Biochemist: The target is a bacterial nucleotidyltransferase family protein, with this sequence: MITDQQKEIVLKHLKPLHPFKVGIFGSYARGENSCQSDLDILVSLDYSKRISLLDLIGVEQDISDELGIKVDLVTEKSLSPLIRPYVEQDINYIFK

The starting design is a 63-residue minibinder: QSEREKYIDELAEILAEIELRKQRRLKREYTGEHKLSKYMEEELRRLAYEDAEKIVISYFENQ

The predicted pose of the binder on its target:
């Protein structure tokens, strides 16, 4: 799992998107991460505000640059129904 | 307009490939399967095209 300082960095960069939930899932949440593992972040967004794919890519890159970890920022909207139950078993919410 | 359309198509492809790689990795990690459904691929490409169109049109309108 990521440190409290890393959590603060993640949340700092996501704040302008006004998420109502943020969670860590995948290998980092399971404690199975290696130095080559992606940090998987699930963000819940209110799409009544126009948030573009480019906005998400920009935030993802900013987090990755500051942490020095490859980051995959995933929205609930983009999450496949096939993998959603598995993600829900892993997820560790850092903001709710 | 063909120059503008060329930039839209190129940017849309870049945005789509970034998102598709992410989704394929997640599917492989959780299910062992690499391929996304046609529906999901088409939806991701549609969203990428919409974003690319907005970006490029705004750029040319500010010239």
């Amino acid at each position: 799992m990521i440190t409290d300082q890393q959590k603060e960095i993640v949340l700092k960069h996501l704040k302008p998107l006004h998420p109502f939930k943020v969670g860590i899932f995948g290998s980092y949440a399971r404690g199975e991460n290696s130095c080559q593992s992606d940090l998987d972040i699930l963000v819940s967004l209110d799409y009544s505000k126009r948030i573009s794919l480019l906005d998400l890519i920009g935030v993802e890159q900013d987090i990755s640059d500051e942490l020095g970890i490859k980051v995959d920022l995933v929205t609930e909207k983009s999450l496949s129904p096939l993998i959603r139950p598995y993600v829900e078993q892993d997820i560790n919410y850092i903001f709710k | 307009q063909s120059e503008r359309e060329k930039y839209i198509d190129e940017l849309a492809e870049i945005l789509a490939e970034i998102e598709l790689r992410k989704q394929r990795r997640l599917k492989r990690e959780y299910t062992g399967e690499h391929k996304l459904s046609k529906y999901m691929e088409e939806e991701l490409r549609r969203l990428a095209y919409e974003d690319a169109e907005k970006i490029v049109i705004s750029y040319f309108e500010n010239q």

What is the site like?

Structural biologist: It spans helices, strands and loops, with acidic side chains beside hydrophobic patches. Two binder helices lie against it. Every structure and effect on binding here is computed, not measured. Each mutant is compared with the reference, the best design so far.

Biochemist: Is Thr31 to Val, in the binder's first helix, an upgrade or a downgrade?

Structural biologist: Neither; it is a predicted sideways move. Threonine only brushes target Ile83, and valine stays at the fringe of Leu82, Ile83 and Tyr86, probably burying too little to matter. Elsewhere, binder Leu15 meets target Leu53, while binder Glu29 loses its salt bridge to target Arg30. Threonine stays.

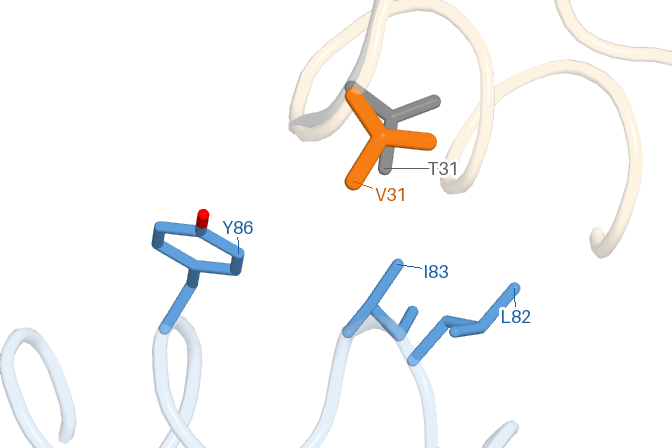
Thr31 to Val, with the old side chain gray, the new one orange, and target Leu82, Ile83 and Tyr86 blue. These views use one predicted model apiece and draw its polar contacts as dashes; a bond that most other predictions lack is treated as absent in the text.

Biochemist: With Asp51 to Ser, in the second helix, does the binder hold on any differently?

Structural biologist: Not really, by the prediction, so aspartate remains. It rests against target Ser52 and Leu53 and hydrogen-bonds to the Leu53 backbone. Serine gives up the packing but keeps that bond, which suggests the bond matters more.

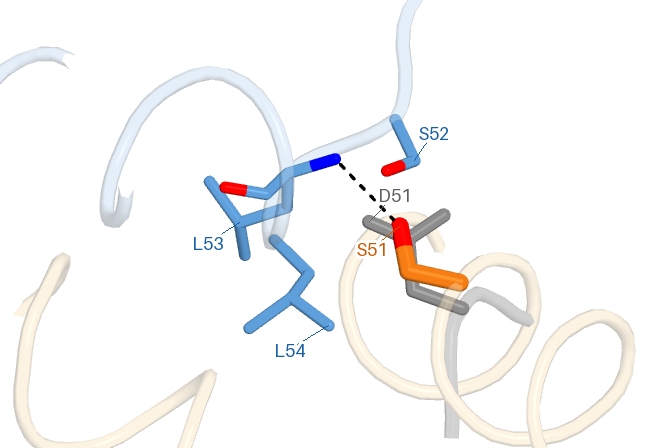
Asp51 to Ser, with target Ser52, Leu53 and Leu54.

Biochemist: Does Lys27 to Arg, in the first helix, enhance affinity?

Structural biologist: No, predicted affinity is comparable, and lysine stays. Both long, positive side chains merely graze target Leu82 and Ile83, which offer no charge to pair with. Binder Met40 also loses its contact with target Ser80.

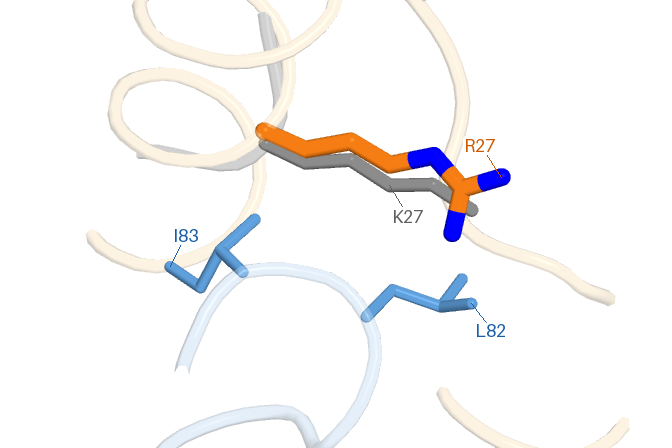
Lys27 to Arg, with target Leu82 and Ile83.

Biochemist: Is Arg25 to Met, on the same helix, a step up or down?

Structural biologist: A large predicted step down. Arginine forms salt bridges with target Asp38, Asp40 and Asp72. The mutant cannot be placed reliably, but the likely problem is that uncharged methionine leaves this acidic cluster without a partner.

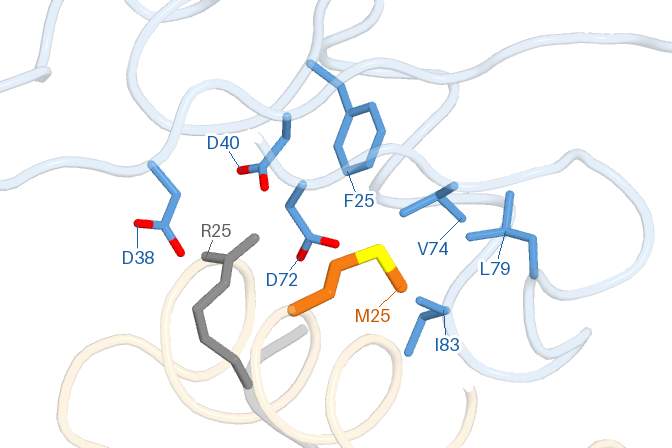
Arg25 to Met, with target residues including Asp38, Asp40 and Asp72.

Biochemist: Does Tyr30 to Glu change the binder's hold?

Structural biologist: Yes, it is expected to lose hold. This first-helix tyrosine nestles among target Phe25, Ile83, Tyr86 and Val87, hydrogen-bonding to Asp90 and the Gly26 backbone. Glutamate's position is uncertain, but it presumably sacrifices the ring's packing and brings negative charge near target Asp90.

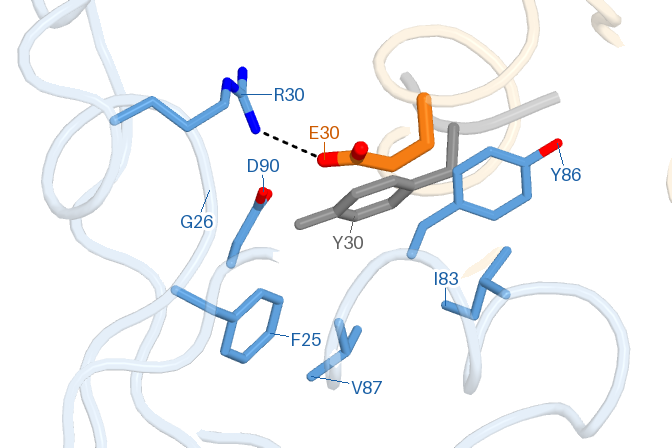
Tyr30 to Glu, with target residues including Phe25, Tyr86 and Asp90.

Biochemist: Does Asp51 to Ile improve affinity over the reference?

Structural biologist: No, computed affinity is diminished, and no dependable arrangement emerges. Unlike aspartate or serine, isoleucine has no side-chain oxygen to bond with the backbone of target Leu53, which may explain the difference.

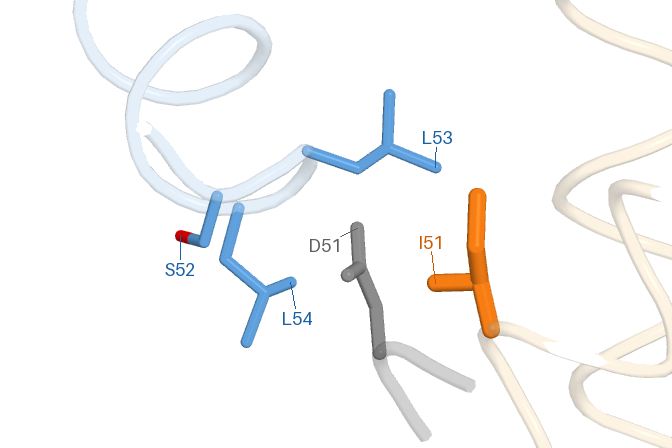
Asp51 to Ile, with target Ser52, Leu53 and Leu54.

Biochemist: And Asp51 to Arg: upgrade or downgrade?

Structural biologist: A predicted downgrade, again with uncertain geometry. Arginine is polar, but it is long and donates hydrogen bonds. I infer that the backbone at target Leu53 suits a short acceptor.

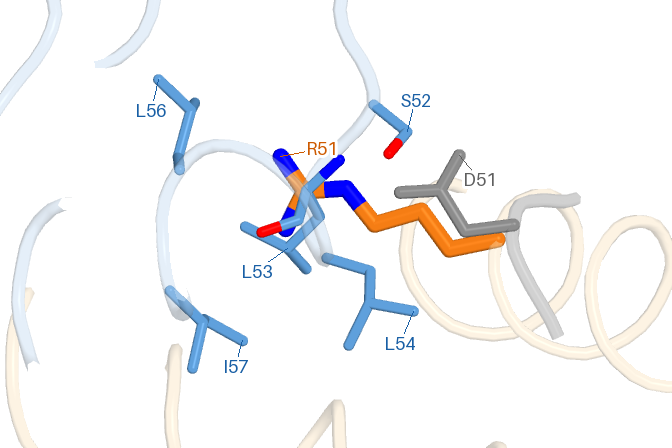
Asp51 to Arg, overlaid on the reference pose, with target residues including Ser52, Leu53 and Leu54.

Biochemist: If we swap Arg25 to Gln, does the grip change?

Structural biologist: Yes, the modelled grip weakens greatly, with no trustworthy placement. Glutamine can hydrogen-bond, but it is shorter than arginine and neutral, so polarity alone seems insufficient for the target's aspartates. The starting design is still the reference.

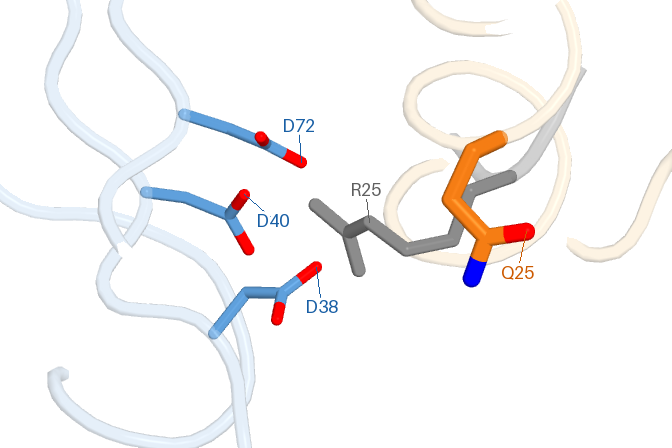
Arg25 to Gln, overlaid on the reference pose, with target Asp38, Asp40 and Asp72.

Biochemist: Do Glu43 to Tyr and Leu47 to Ile together enhance affinity?

Structural biologist: Yes, predicted affinity is enhanced, and this mutant becomes the reference. Neither of these second-helix positions engages the target steadily beforehand. Now Tyr43 hydrogen-bonds to the backbone of target Lys77, and Ile47 leans against that lysine.

Elsewhere, binder Leu15 meets target Leu53, and target Ser78 gains a hydrogen bond from binder Glu19 and packing from binder Leu44. Binder Leu26 loses touch with target Val74. The second helix seems better seated, though neither substitution can be credited alone.

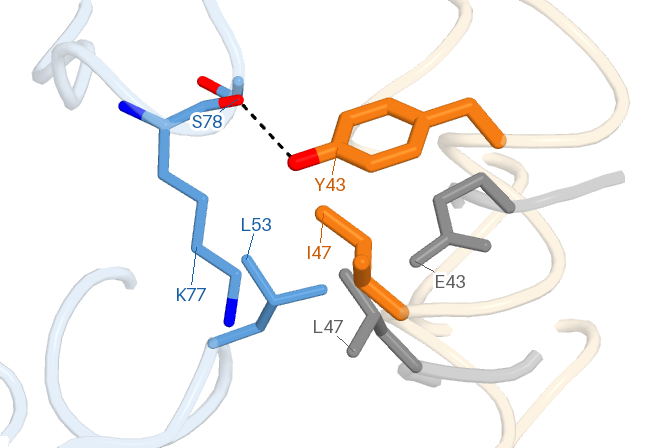
Glu43 to Tyr and Leu47 to Ile, with target Leu53, Lys77 and Ser78.

Biochemist: Is Arg25 to Tyr with Lys27 to Ser an upgrade or a downgrade?

Structural biologist: A large downgrade in the prediction, which leaves the complex ill-defined. In the reference, Arg25 pairs with the target's aspartates and Lys27 lies against target Leu82. Tyrosine cannot form salt bridges, which fits the other Arg25 results, but the shorter serine may contribute too.

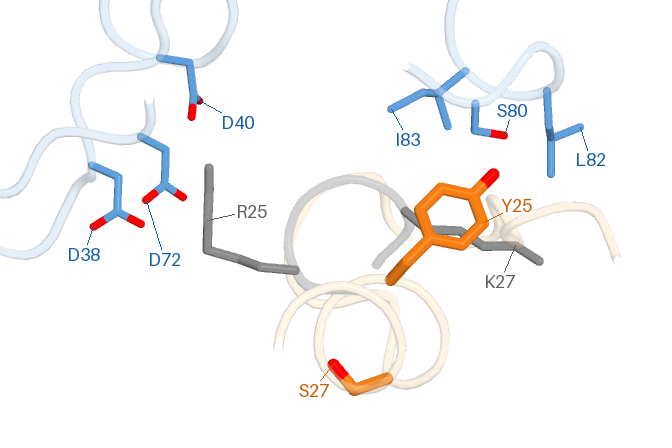
Arg25 to Tyr and Lys27 to Ser, overlaid on the reference pose, with target residues including Asp38, Asp40, Asp72 and Leu82.

Biochemist: With Met40 to Phe, in the second helix, does the binder hold on differently?

Structural biologist: Yes, it is predicted to hold on better, and Phe40 joins the reference. Both side chains sit against target Ser80, while binder Gln23 gains a hydrogen bond to the backbone of target Ser78. A rigid ring may cover this loop better than flexible methionine, although the contacts only partly explain the gain.

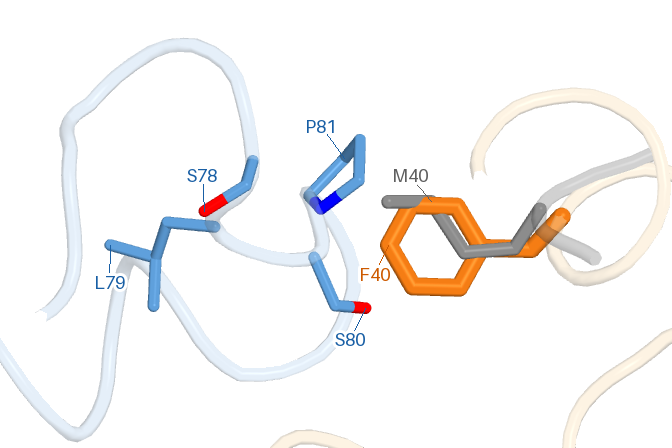
Met40 to Phe, with target Ser78, Leu79, Ser80 and Pro81.

Biochemist: Does combining Lys22 to Val with Tyr43 to Ile raise affinity?

Structural biologist: No, computed affinity falls sharply. Lys22, in the first helix, forms a salt bridge with target Glu60, lies along Asp72 and hydrogen-bonds to the Leu73 backbone. Valine lacks that reach and charge, and isoleucine lacks tyrosine's hydroxyl for bonding to target Lys77. The mutant's placement is unresolved, and either loss could matter.

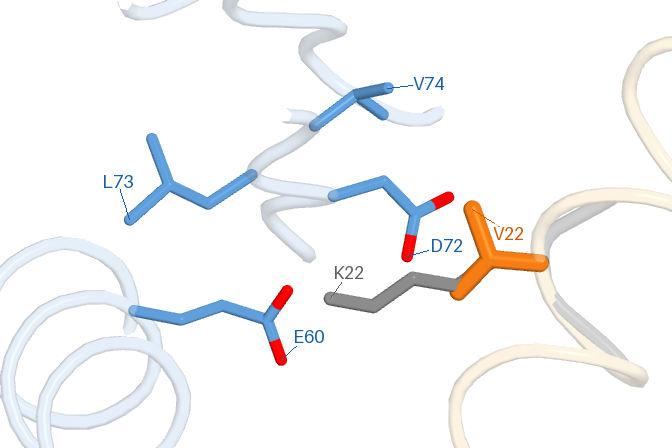
Lys22 to Val, with target Glu60, Asp72, Leu73 and Val74.

Biochemist: Is Leu26 to Ser a step up or down for binding?

Structural biologist: A large predicted step down. This first-helix leucine fits against target Phe25 and Ile83. There is no reliable picture of the mutant, but small, polar serine would probably leave that hydrophobic patch poorly covered.

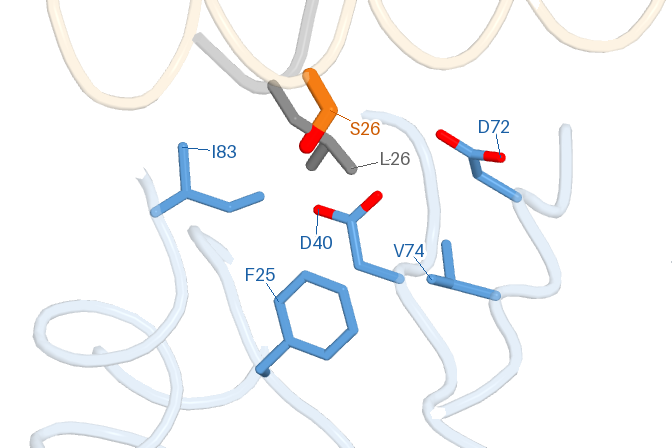
Leu26 to Ser, with target residues including Phe25, Val74 and Ile83.

Biochemist: Does swapping Tyr30 to Val alter the hold?

Structural biologist: Yes, the modelled hold loosens. Valine still touches target Ile83 and Tyr86, but loses the packing against Phe25, Val87 and Asp90 and the hydrogen bonds to Gly26 and Asp90. Hydrophobicity alone apparently cannot replace a long ring with a polar tip.

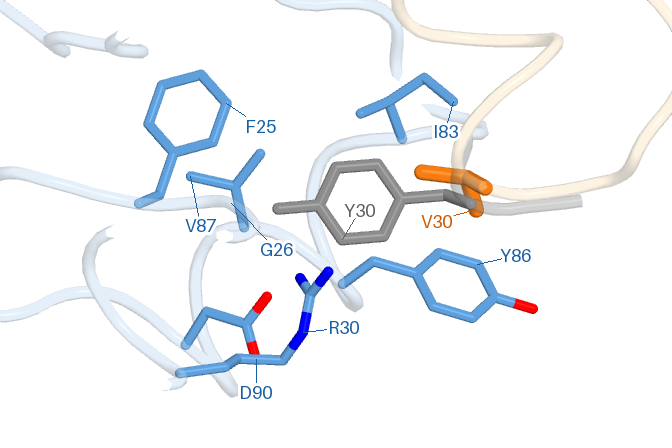
Tyr30 to Val, with target residues including Gly26, Ile83, Tyr86 and Asp90.

Biochemist: Does Lys22 to Phe with Lys27 to Glu enhance affinity?

Structural biologist: No, predicted affinity is greatly diminished, and the new contacts are uncertain. Phenylalanine cannot reproduce lysine's bonds to target Glu60 and Leu73. Glutamate replaces the lysine beside target Leu82 and makes the binder more negative near an acidic site. Both substitutions may contribute, and neither is kept.

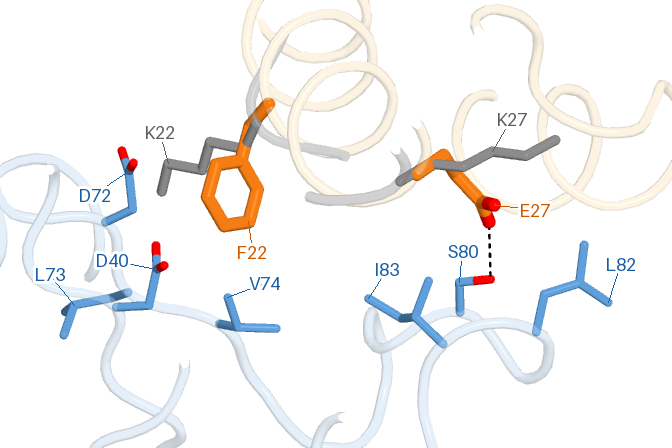
Lys22 to Phe and Lys27 to Glu, with target residues including Asp72, Leu73 and Leu82.

Biochemist: Is Glu19 to Leu, in the first helix, an upgrade or a downgrade?

Structural biologist: A large predicted upgrade, making this the reference. Glutamate's hydrogen bond to target Ser78 gives way to leucine's packing against target Leu53. Burying a hydrocarbon here is plausibly more favorable than stripping water from a carboxylate.

Neighbors adjust too. Binder Lys22 now forms a salt bridge with target Asp72 instead of simply resting there, binder Gln23 bonds to the backbone of target Ser80, and binder Leu26 regains target Val74.

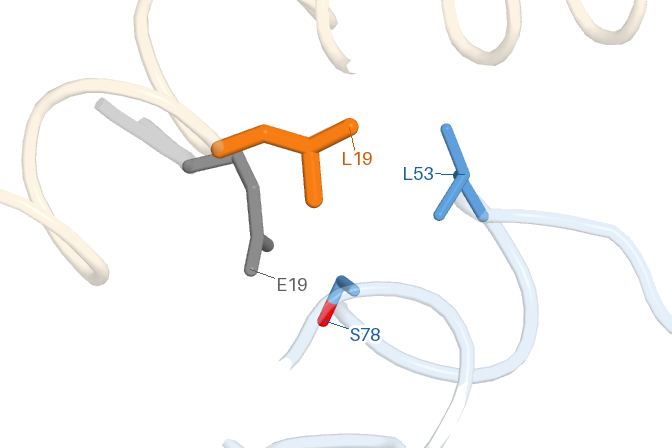
Glu19 to Leu, with target Leu53 and Ser78.

Biochemist: With Ile47 to Phe, is the grip any different?

Structural biologist: Not really; the expected grip is about the same, so isoleucine stays. Phenylalanine keeps the contact with target Lys77 and also reaches Leu53 and Ser78. The contacts don't explain why that wider coverage brings no benefit.

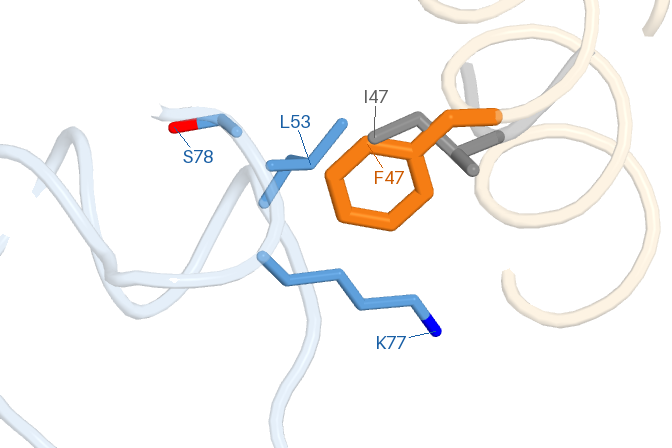
Ile47 to Phe, with target Leu53, Lys77 and Ser78.

Biochemist: Does Leu26 to Phe with Tyr43 to Gly improve affinity?

Structural biologist: No, predicted affinity is much diminished. Phenylalanine retains leucine's contacts with target Phe25, Val74 and Ile83 and adds Asp72, against which binder Lys22 now also packs. Glycine loses the bond to target Lys77 and may destabilize the second helix. The larger ring could also crowd the site; these effects cannot be separated.

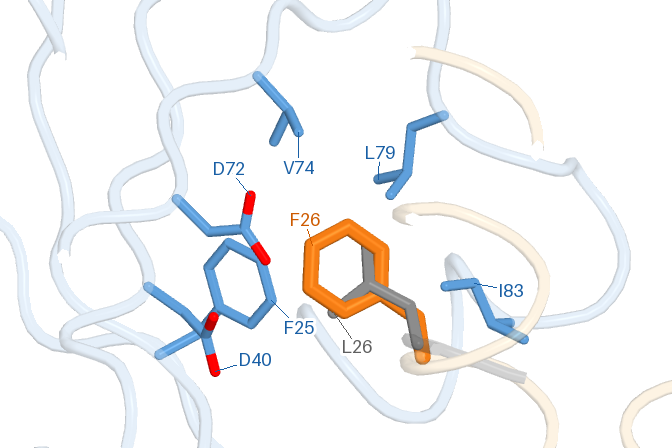
Leu26 to Phe, with target residues including Phe25, Asp72, Val74 and Ile83.

Biochemist: Which design comes out best overall?

Structural biologist: The one carrying Glu19 to Leu, Met40 to Phe, Glu43 to Tyr and Leu47 to Ile. Its interface is modelled with confidence, and it is predicted to bind far better than the start. Its sequence is: QSEREKYIDELAEILAEILLRKQRRLKREYTGEHKLSKYFEEYLRRIAYEDAEKIVISYFENQ

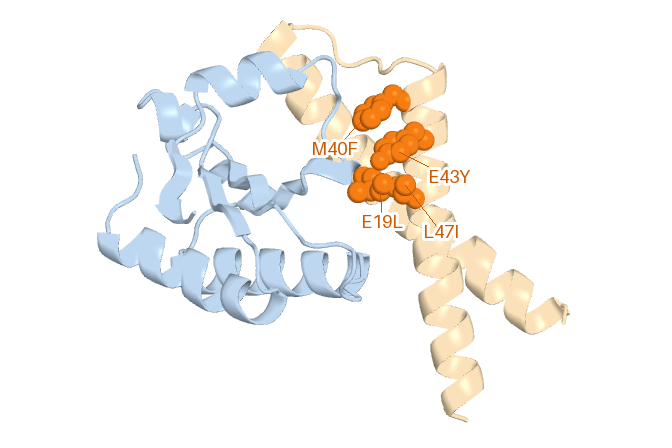
The final complex, with the target pale blue, the binder pale orange, and side chains that differ from the start as orange spheres.

Biochemist: So what does this target want from a binder?

Structural biologist: The predictions favor a first helix that combines positive charge with hydrophobic packing. Arg25 faces the target's aspartate cluster, and Lys22 pairs with target Glu60 and Asp72, though the evidence for that lysine comes from double mutants. Leu19 and Leu26 cover hydrophobic patches, while Tyr30 supplies both a ring and a hydrogen-bonding tip.

On the second helix, they favor aromatic Phe40 against the target's Ser80 loop, Tyr43 together with Ile47 beside target Lys77, and a short hydrogen-bond acceptor, aspartate or serine, at binder position 51.

They argue against neutralizing Arg25, shrinking Leu26 or Tyr30, or putting a hydrophobic or long, positive side chain at position 51. Conservative substitutions at the binder's fringe positions 27 and 31, like extra bulk at 47, bring little predicted change.